# Tuning a minibinder against RimM

The target is the PRC barrel domain of ribosome maturation factor RimM from Chromohalobacter salexigens.

Target sequence: PGDYYWYQLEGLRVETLDGECLGQVNYLFETGANDVLVIRPSEASLDERERLLPFLPDDVIRQVDLDAGRMIVDWDPEF

Starting binder sequence: SLNMSKEELFEYRRERFRTAIKSDLEVKLEELKNGGSDINLERMINPVGIYVENYGEDGLTFEEVYEEVMSRAGSEIEAIEILLDYLN

Predicted complex (target, then binder):
């Protein structure tokens, strides 16, 4: 019901609400509060930046579609 | 959370990443000092390199962080200590 194993998230294409591709989930690491996604650039991504995103469902993470291989995030690409 | 300005949100998230990465490294350092467990050194370096390149004030790049660790560290403990210095 919305819980994911980390292996399920690895490799997902990460897109902003505006459809901008940030890259793919490389892996996650755990903190005391929330997990953090490490996003690597891909051929489809808008730039060459690696990014950190907090894994915060219903806040930053707006959709995880495992069948489509996609994660939609509320994230400013400039951040 | 609360209604933050864009600048306040950026500072909040930047500080949260810094403390999260630092906390993870400190846990790993303690584990190594207590008899060691396997670590993935690249995965310890990557979050620091990304943080420093994206948010650091010194203009350092991911590659510069990586090269300093690989050239200076004689052990996994020393590698993590070098990485922690970037986060102070």
């Amino acid at each position: 019901p919305g819980d994911y194993y980390w292996y399920q998230l690895e490799g997902l294409r990460v897109e902003t609400l505006d459809g901008e591709c940030l890259g793919q989930v490389n892996y996650l690491f755990e903190t005391g509060a929330n997990d953090v996604l490490v996003i690597r650039p891909s051929e489809a991504s808008l730039d060459e930046r690696e990014r950190l995103l907090p894994f915060l469902p219903d806040d930053v993470i707006r959709q995880v579609d495992l069948d489509a291989g996609r994660m939609i995030v509320d994230w400013d690409p400039e951040f | 959370s609360l209604n933050m300005s864009k600048e306040e949100l950026f500072e909040y998230r930047r500080e949260r990443f810094r403390t999260a990465i630092k906390s993870d490294l400190e846990v790993k350092l303690e584990e190594l000092k207590n008899g060691g467990s396997d670590i993935n050194l690249e995965r310890m370096i990557n979050p620091v390199g990304i943080y420093v390149e994206n948010y650091g004030e010194d203009g350092l790049t991911f590659e510069e962080v990586y090269e300093e660790v690989m050239s200076r560290a004689g052990s996994e403990i020393e590698a993590i200590e070098i990485l922690l210095d970037y986060l102070n």

All structures and binding effects described here are computed predictions, not experimental measurements.

## Asp24Glu

Swapping Asp24 for Glu in the binder's first helix brings a large predicted gain. Asp only grazes the target's Phe29 and Glu30, whereas Glu settles against both and reaches Thr31. The charge is the same, so the extra methylene probably supplies missing reach.

On the second helix, binder Arg43 adds a salt bridge to target Glu10 and a backbone hydrogen bond to Tyr27, while binder Met44 meets target Phe29. This variant becomes the parent, the base for subsequent swaps.

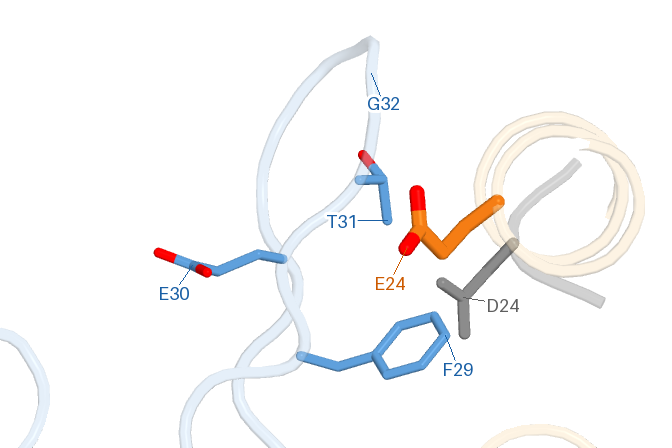
Asp24Glu, with the old side chain in gray, the new one in orange, and target Phe29, Glu30, Thr31 and Gly32 in blue. Each close-up shows one of several predicted models, with close polar atoms joined by dashes; some don't hold up in repeat predictions, and the text doesn't count them.

## Asn54Lys

Predicted binding is reduced by Asn54Lys, in helix 2. Asn hydrogen bonds to the backbone of target Glu50. Lys bonds to the backbone of Glu78 instead and lies against Phe79 and Arg49. Losing the original bond and placing a positive charge beside an arginine may both contribute. Asn54 stays.

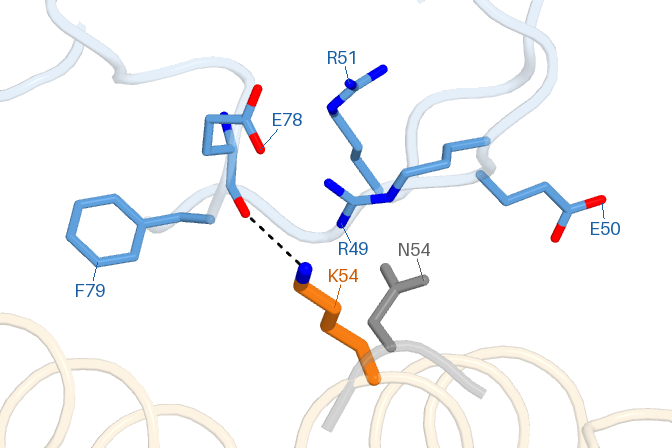
Asn54Lys with target Arg49, Glu50, Glu78 and Phe79.

## Arg43Glu/Met44Leu

The helix 2 pair Arg43Glu/Met44Leu probably reduces predicted binding. Leu keeps Met's contact with target Phe29, and Glu keeps Arg's contacts with Tyr27, but the salt bridge to Glu10 disappears. An acid may be unwelcome near that target glutamate, although neither swap is tested alone. The pair is set aside.

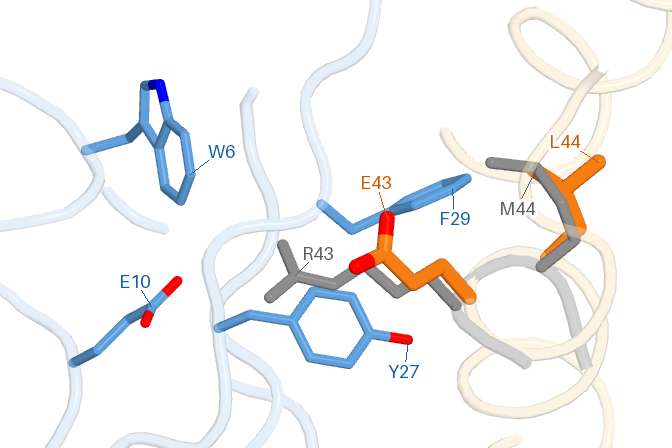
Arg43Glu/Met44Leu with target Trp6, Glu10, Tyr27 and Phe29.

## Phe10Trp/Asn46Val

With Phe10Trp in helix 1 and Asn46Val in helix 2, predicted binding is essentially unchanged. Phe touches target Phe79, and the larger Trp extends to Asp76 and Glu78. Val rests against target Tyr27, which Asn only brushes. The added contact brings no net advantage, so the parent stands.

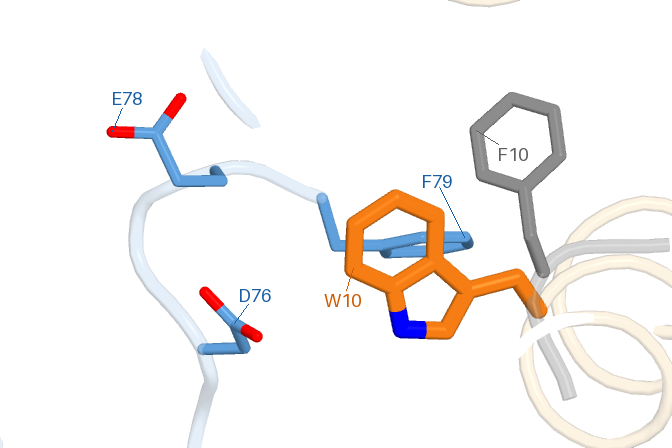
Phe10Trp with target Asp76, Glu78 and Phe79.

## Pro47Ala

Pro47Ala, in helix 2, leaves predicted binding about where it was. Both residues sit against target Phe29. Alanine generally suits a helix better than proline does, but it offers an aromatic ring only a methyl group to touch. The swap is not kept.

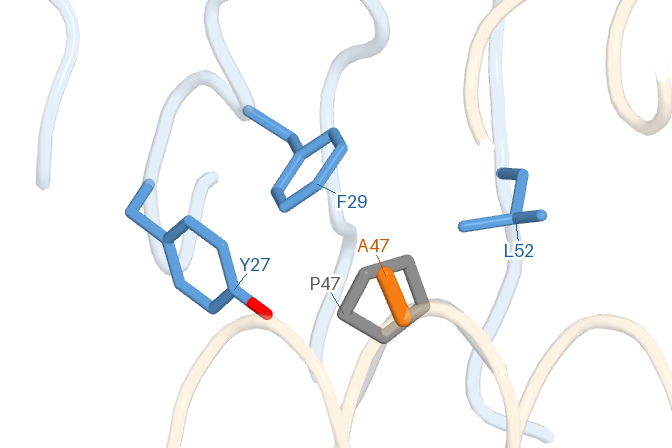
Pro47Ala with target Tyr27, Phe29 and Leu52.

## Tyr51Leu

Tyr51Leu, also in helix 2, gives a slight predicted gain. Neither side chain does more than skim target Leu52, and binder Tyr55 loses its contact with target Phe79, so the contacts do not explain the improvement. Leu51 joins Glu24 in the new parent.

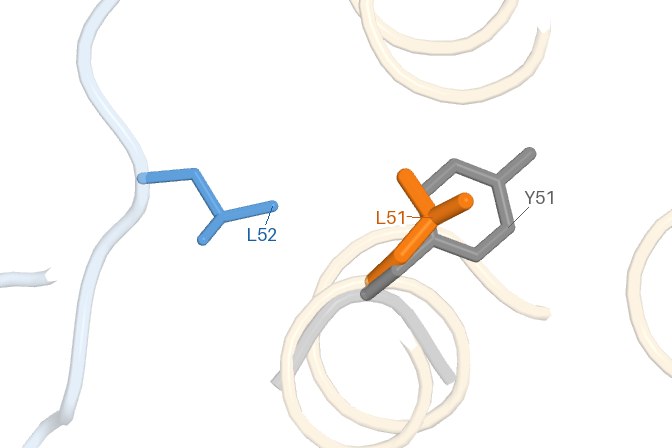
Tyr51Leu with target Leu52.

## Ile50Glu

A large predicted loss follows Ile50Glu in helix 2. The binder's Ile nestles against the target's Glu50, Arg51 and Leu52. The variant has no reliably modelled binding position, so its contacts cannot be read. Plausibly, a charged group that prefers water cannot replace this hydrophobic fit. The parent keeps Ile50.

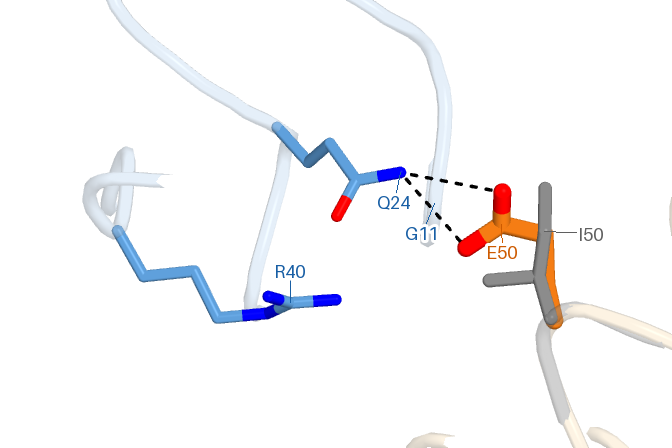
Ile50Glu, with the old binder overlaid on the new pose and target Gly11, Gln24 and Arg40 drawn.

## Asn54Gln

Asn54Gln reduces predicted binding. Gln carries the same amide one carbon farther out, and it hydrogen bonds to target Arg49 instead of the Glu50 backbone. Binder Tyr55 gains contacts with target Phe79, while binder Lys6 loses its salt bridge to Asp76. Both Lys and Gln give up the Glu50 bond, suggesting that Asn's shorter reach suits this spot. Asn54 is retained.

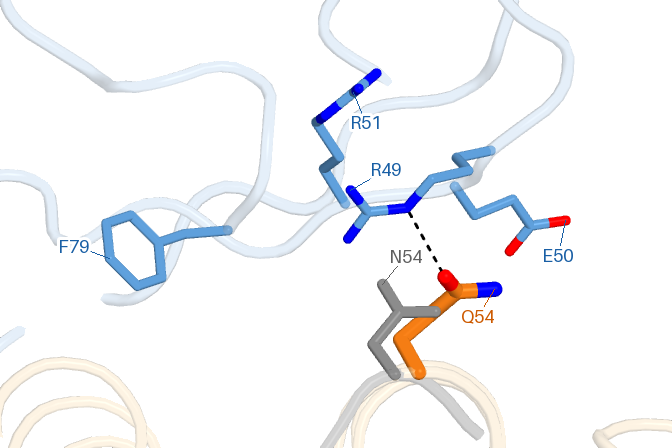
Asn54Gln with target Arg49, Glu50, Arg51 and Phe79.

## Met44Tyr

Met44Tyr makes little difference to predicted binding. Tyr leans on target Phe29, as Met does. Next door, binder Arg43 trades its salt bridge with target Glu10 for a hydrogen bond to the Leu28 backbone. Position 44 appears to accept either a flexible chain or a ring, and the parent keeps Met.

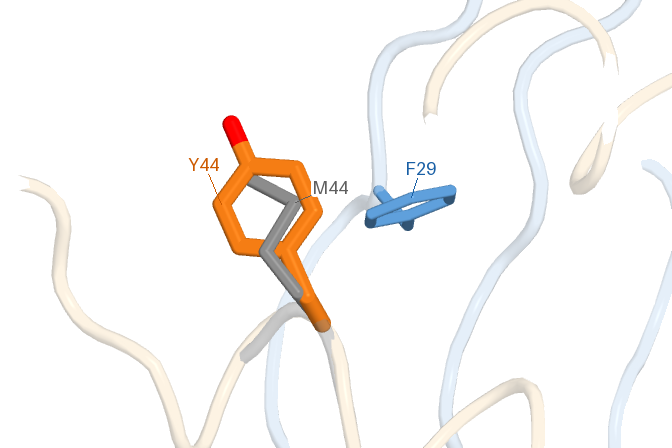
Met44Tyr with target Phe29.

## Phe10Trp/Ala20His

Combining Phe10Trp and Ala20His in helix 1 produces a slight predicted loss. Ala makes only glancing contact with the target, while His presses against Thr31 and Ala33 and hydrogen bonds to Asn34. Trp touches target Glu78 and Phe79, but binder Lys6 loses its salt bridges to Asp76 and Glu78.

Trp10 was tolerated in the earlier pair, which hints that His is bulky for this target loop, though its effect is not isolated. Neither swap is carried forward.

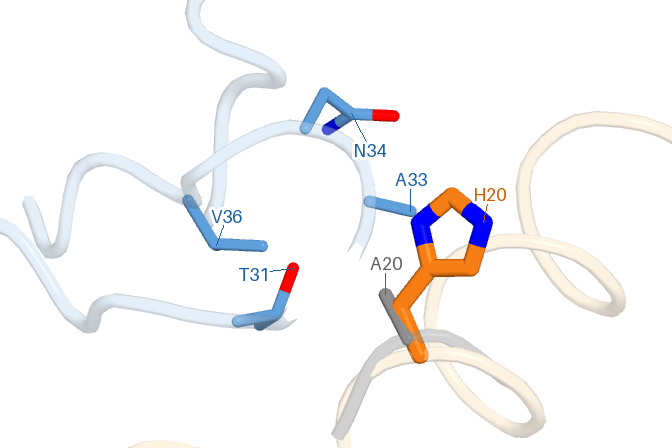
Ala20His with target Thr31, Ala33, Asn34 and Val36.

## Ile50Met

Predicted binding falls sharply with Ile50Met. Met touches the same target residues as Ile (Glu50, Arg51 and Leu52) and adds Val38. Binder Lys6 loses its salt bridges, but that accompanied only a slight loss in the previous variant, so the contacts explain little. The site may need Ile's branched, less flexible shape as well as its hydrophobicity. Ile50 remains.

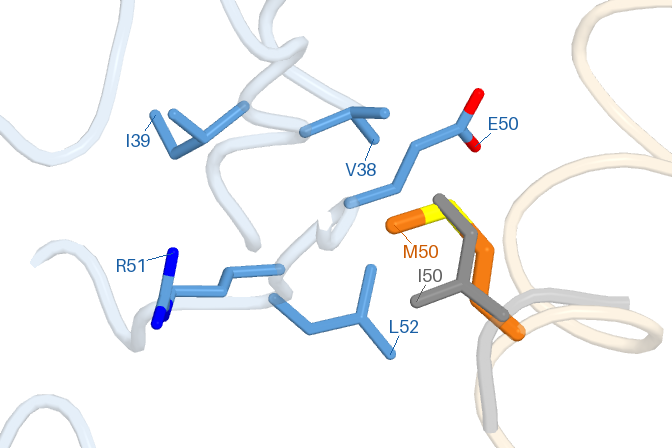
Ile50Met with target Val38, Glu50, Arg51 and Leu52.

## Arg13Tyr/Leu51Phe

Together, Arg13Tyr/Leu51Phe slightly improve predicted binding. In helix 1, Tyr preserves Arg's contacts with target Trp75 and Phe79 and adds Pro54, a ring-rich patch that should suit an aromatic side chain. Phe51, like Leu, scarcely reaches target Leu52, although binder Tyr55 regains its contact with Phe79. Binder Arg16 and Ala20 also pick up contacts with target Leu56 and Asn34, respectively. The credit cannot be divided between the swaps, and both enter the parent.

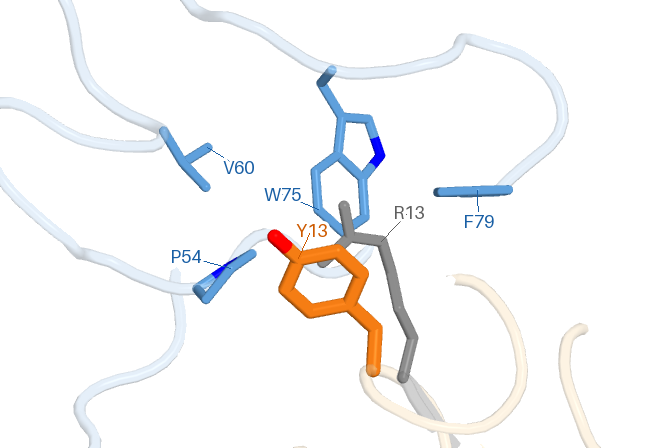
Arg13Tyr with target Pro54, Val60, Trp75 and Phe79.

## Arg16Ser

Predicted binding holds roughly steady with Arg16Ser in helix 1. Arg hydrogen bonds to target Asn34 and lies along Leu56, while the short Ser hardly reaches Asn34. New contacts elsewhere, including a hydrogen bond from binder Ser1 to target Asp59, may compensate, or Arg16 may simply contribute little. The parent is unchanged.

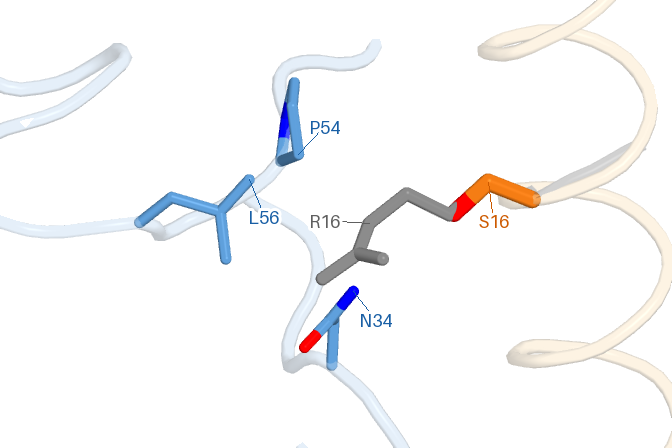
Arg16Ser with target Asn34, Pro54 and Leu56.

## Glu24Arg

Glu24Arg causes a large predicted loss. In the parent, Glu fits against target Phe29 and Thr31. With Arg, the binder can no longer be placed with confidence. Arg is both longer and oppositely charged, so either property could be responsible. Alongside the Asp result, this suggests narrow requirements at position 24, and Glu stays.

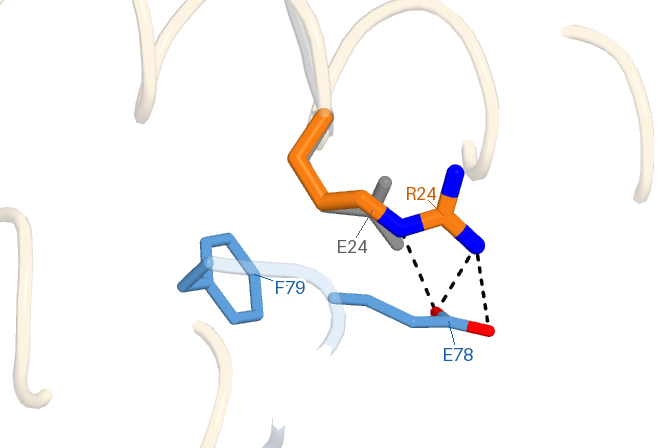
Glu24Arg, with the old binder overlaid on the new pose and target Glu78 and Phe79 drawn.

## Phe17Ile/Asn46Val

Phe17Ile/Asn46Val yields no clear predicted gain or loss. In helix 1, Phe17 spans target Val36, Leu52, Leu53, Pro54 and Trp75, while the smaller Ile retains only Leu52 and Pro54. Val46 again meets target Tyr27, and binder Tyr13 leaves Phe79 for Leu56 and a hydrogen bond to Asp59. These new contacts may offset the missing ring, so the pair does not prove Phe17 dispensable. Neither swap is adopted.

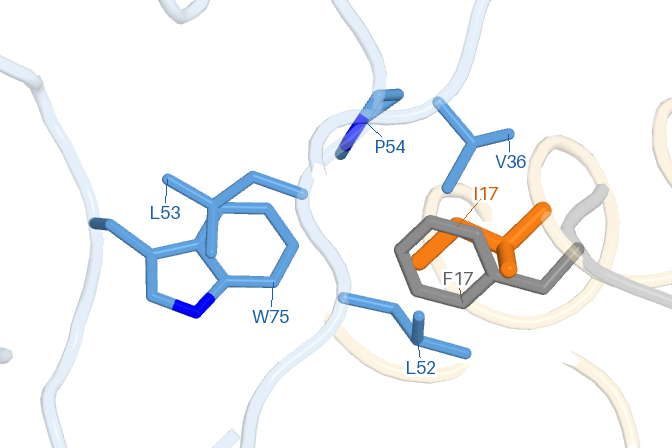
Phe17Ile with target Val36, Leu52, Leu53, Pro54 and Trp75.

## Arg43Tyr

After Arg43Tyr, predicted binding is about the same. Tyr gives up the salt bridge to target Glu10 but keeps the Tyr27 contacts, reaches Phe29 and hydrogen bonds to the backbones of Leu28 and Glu30. A positive charge therefore seems replaceable here when other interactions fill in. The parent retains Arg43.

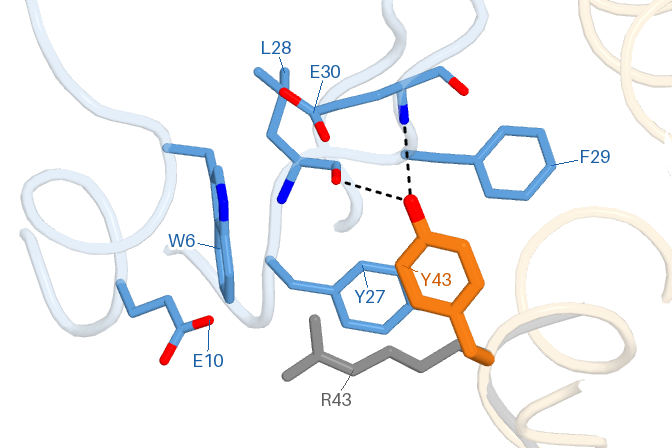
Arg43Tyr with target Glu10, Tyr27, Leu28, Phe29 and Glu30.

## Phe10Arg

Phe10Arg has no appreciable effect on predicted binding. Arg rests against target Phe79 just as Phe does, perhaps because its long chain and flat charged tip can also lie along an aromatic ring. Position 10 looks permissive, and Phe is kept.

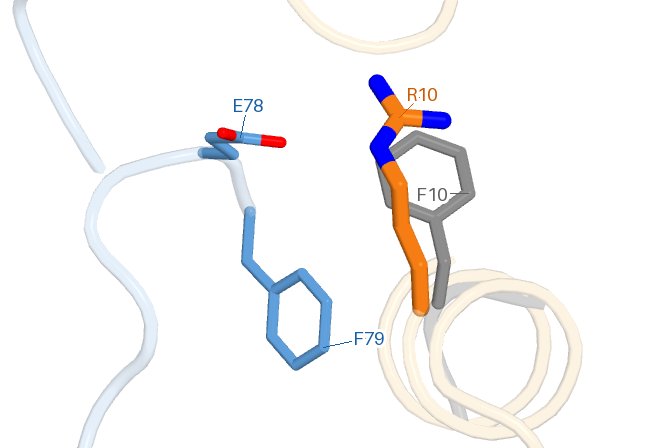
Phe10Arg with target Glu78 and Phe79.

## Pro47Val

Pro47Val delivers a slight predicted gain. Val keeps Pro's contact with target Phe29 and adds Tyr27. Binder Asn46 also hydrogen bonds to Tyr27, while binder Ile21 and Tyr55 lose touch with target Phe29 and Phe79, respectively. Pro47Ala produced the same hydrogen bond without a gain, so Val's larger nonpolar surface is a likelier cause than that bond or the removal of proline. Val47 is carried forward.

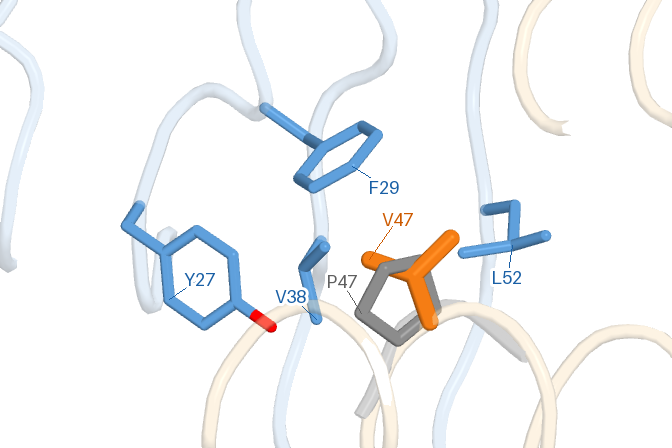
Pro47Val with target Tyr27, Phe29, Val38 and Leu52.

## Arg13Tyr/Asp24Glu/Pro47Val/Tyr51Phe

The best design overall carries Arg13Tyr/Asp24Glu/Pro47Val/Tyr51Phe, with position 51 reaching Phe by way of Leu. Its predicted binding is greatly improved over the start, and its interface is modelled with confidence.

Final binder sequence: SLNMSKEELFEYYRERFRTAIKSELEVKLEELKNGGSDINLERMINVVGIFVENYGEDGLTFEEVYEEVMSRAGSEIEAIEILLDYLN

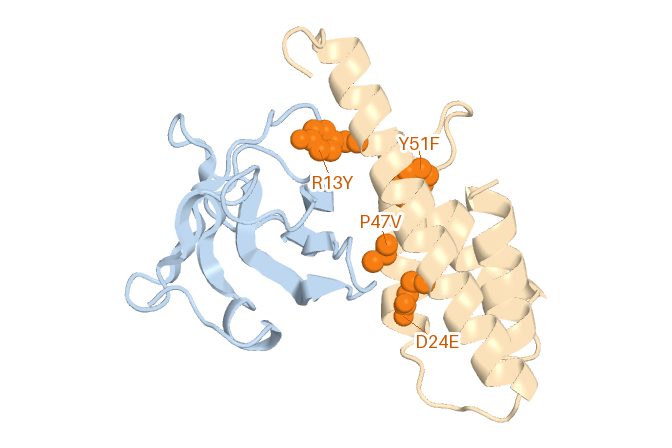
The final complex, with the target in pale blue, the binder in pale orange and side chains that differ from the start as orange spheres.

## What this target wants from a binder

The predictions are most selective at binder positions 24, 50 and 54. They favor Glu24 against target Phe29 and Thr31, a branched hydrophobic Ile50 against the target stretch from Glu50 to Leu52, and the short amide of Asn54 bonding to the target's Glu50 backbone.

Around these, the predictions favor covering the target's nonpolar surfaces. The binder's aromatic Tyr13 and Phe17 share the patch around target Pro54 and Trp75, while its compact Val47 touches both Tyr27 and Phe29. Binder positions 10, 16, 43 and 44 allow more freedom, each accepting a quite different side chain with little predicted change.

The models argue most strongly against Asp or Arg at binder position 24 and Glu or Met at 50, followed by Lys or Gln at 54. Glu at 43 and His at 20 merit caution, though that evidence comes from paired swaps. At the selective positions, the predictions favor matching side-chain length and shape as well as chemical class.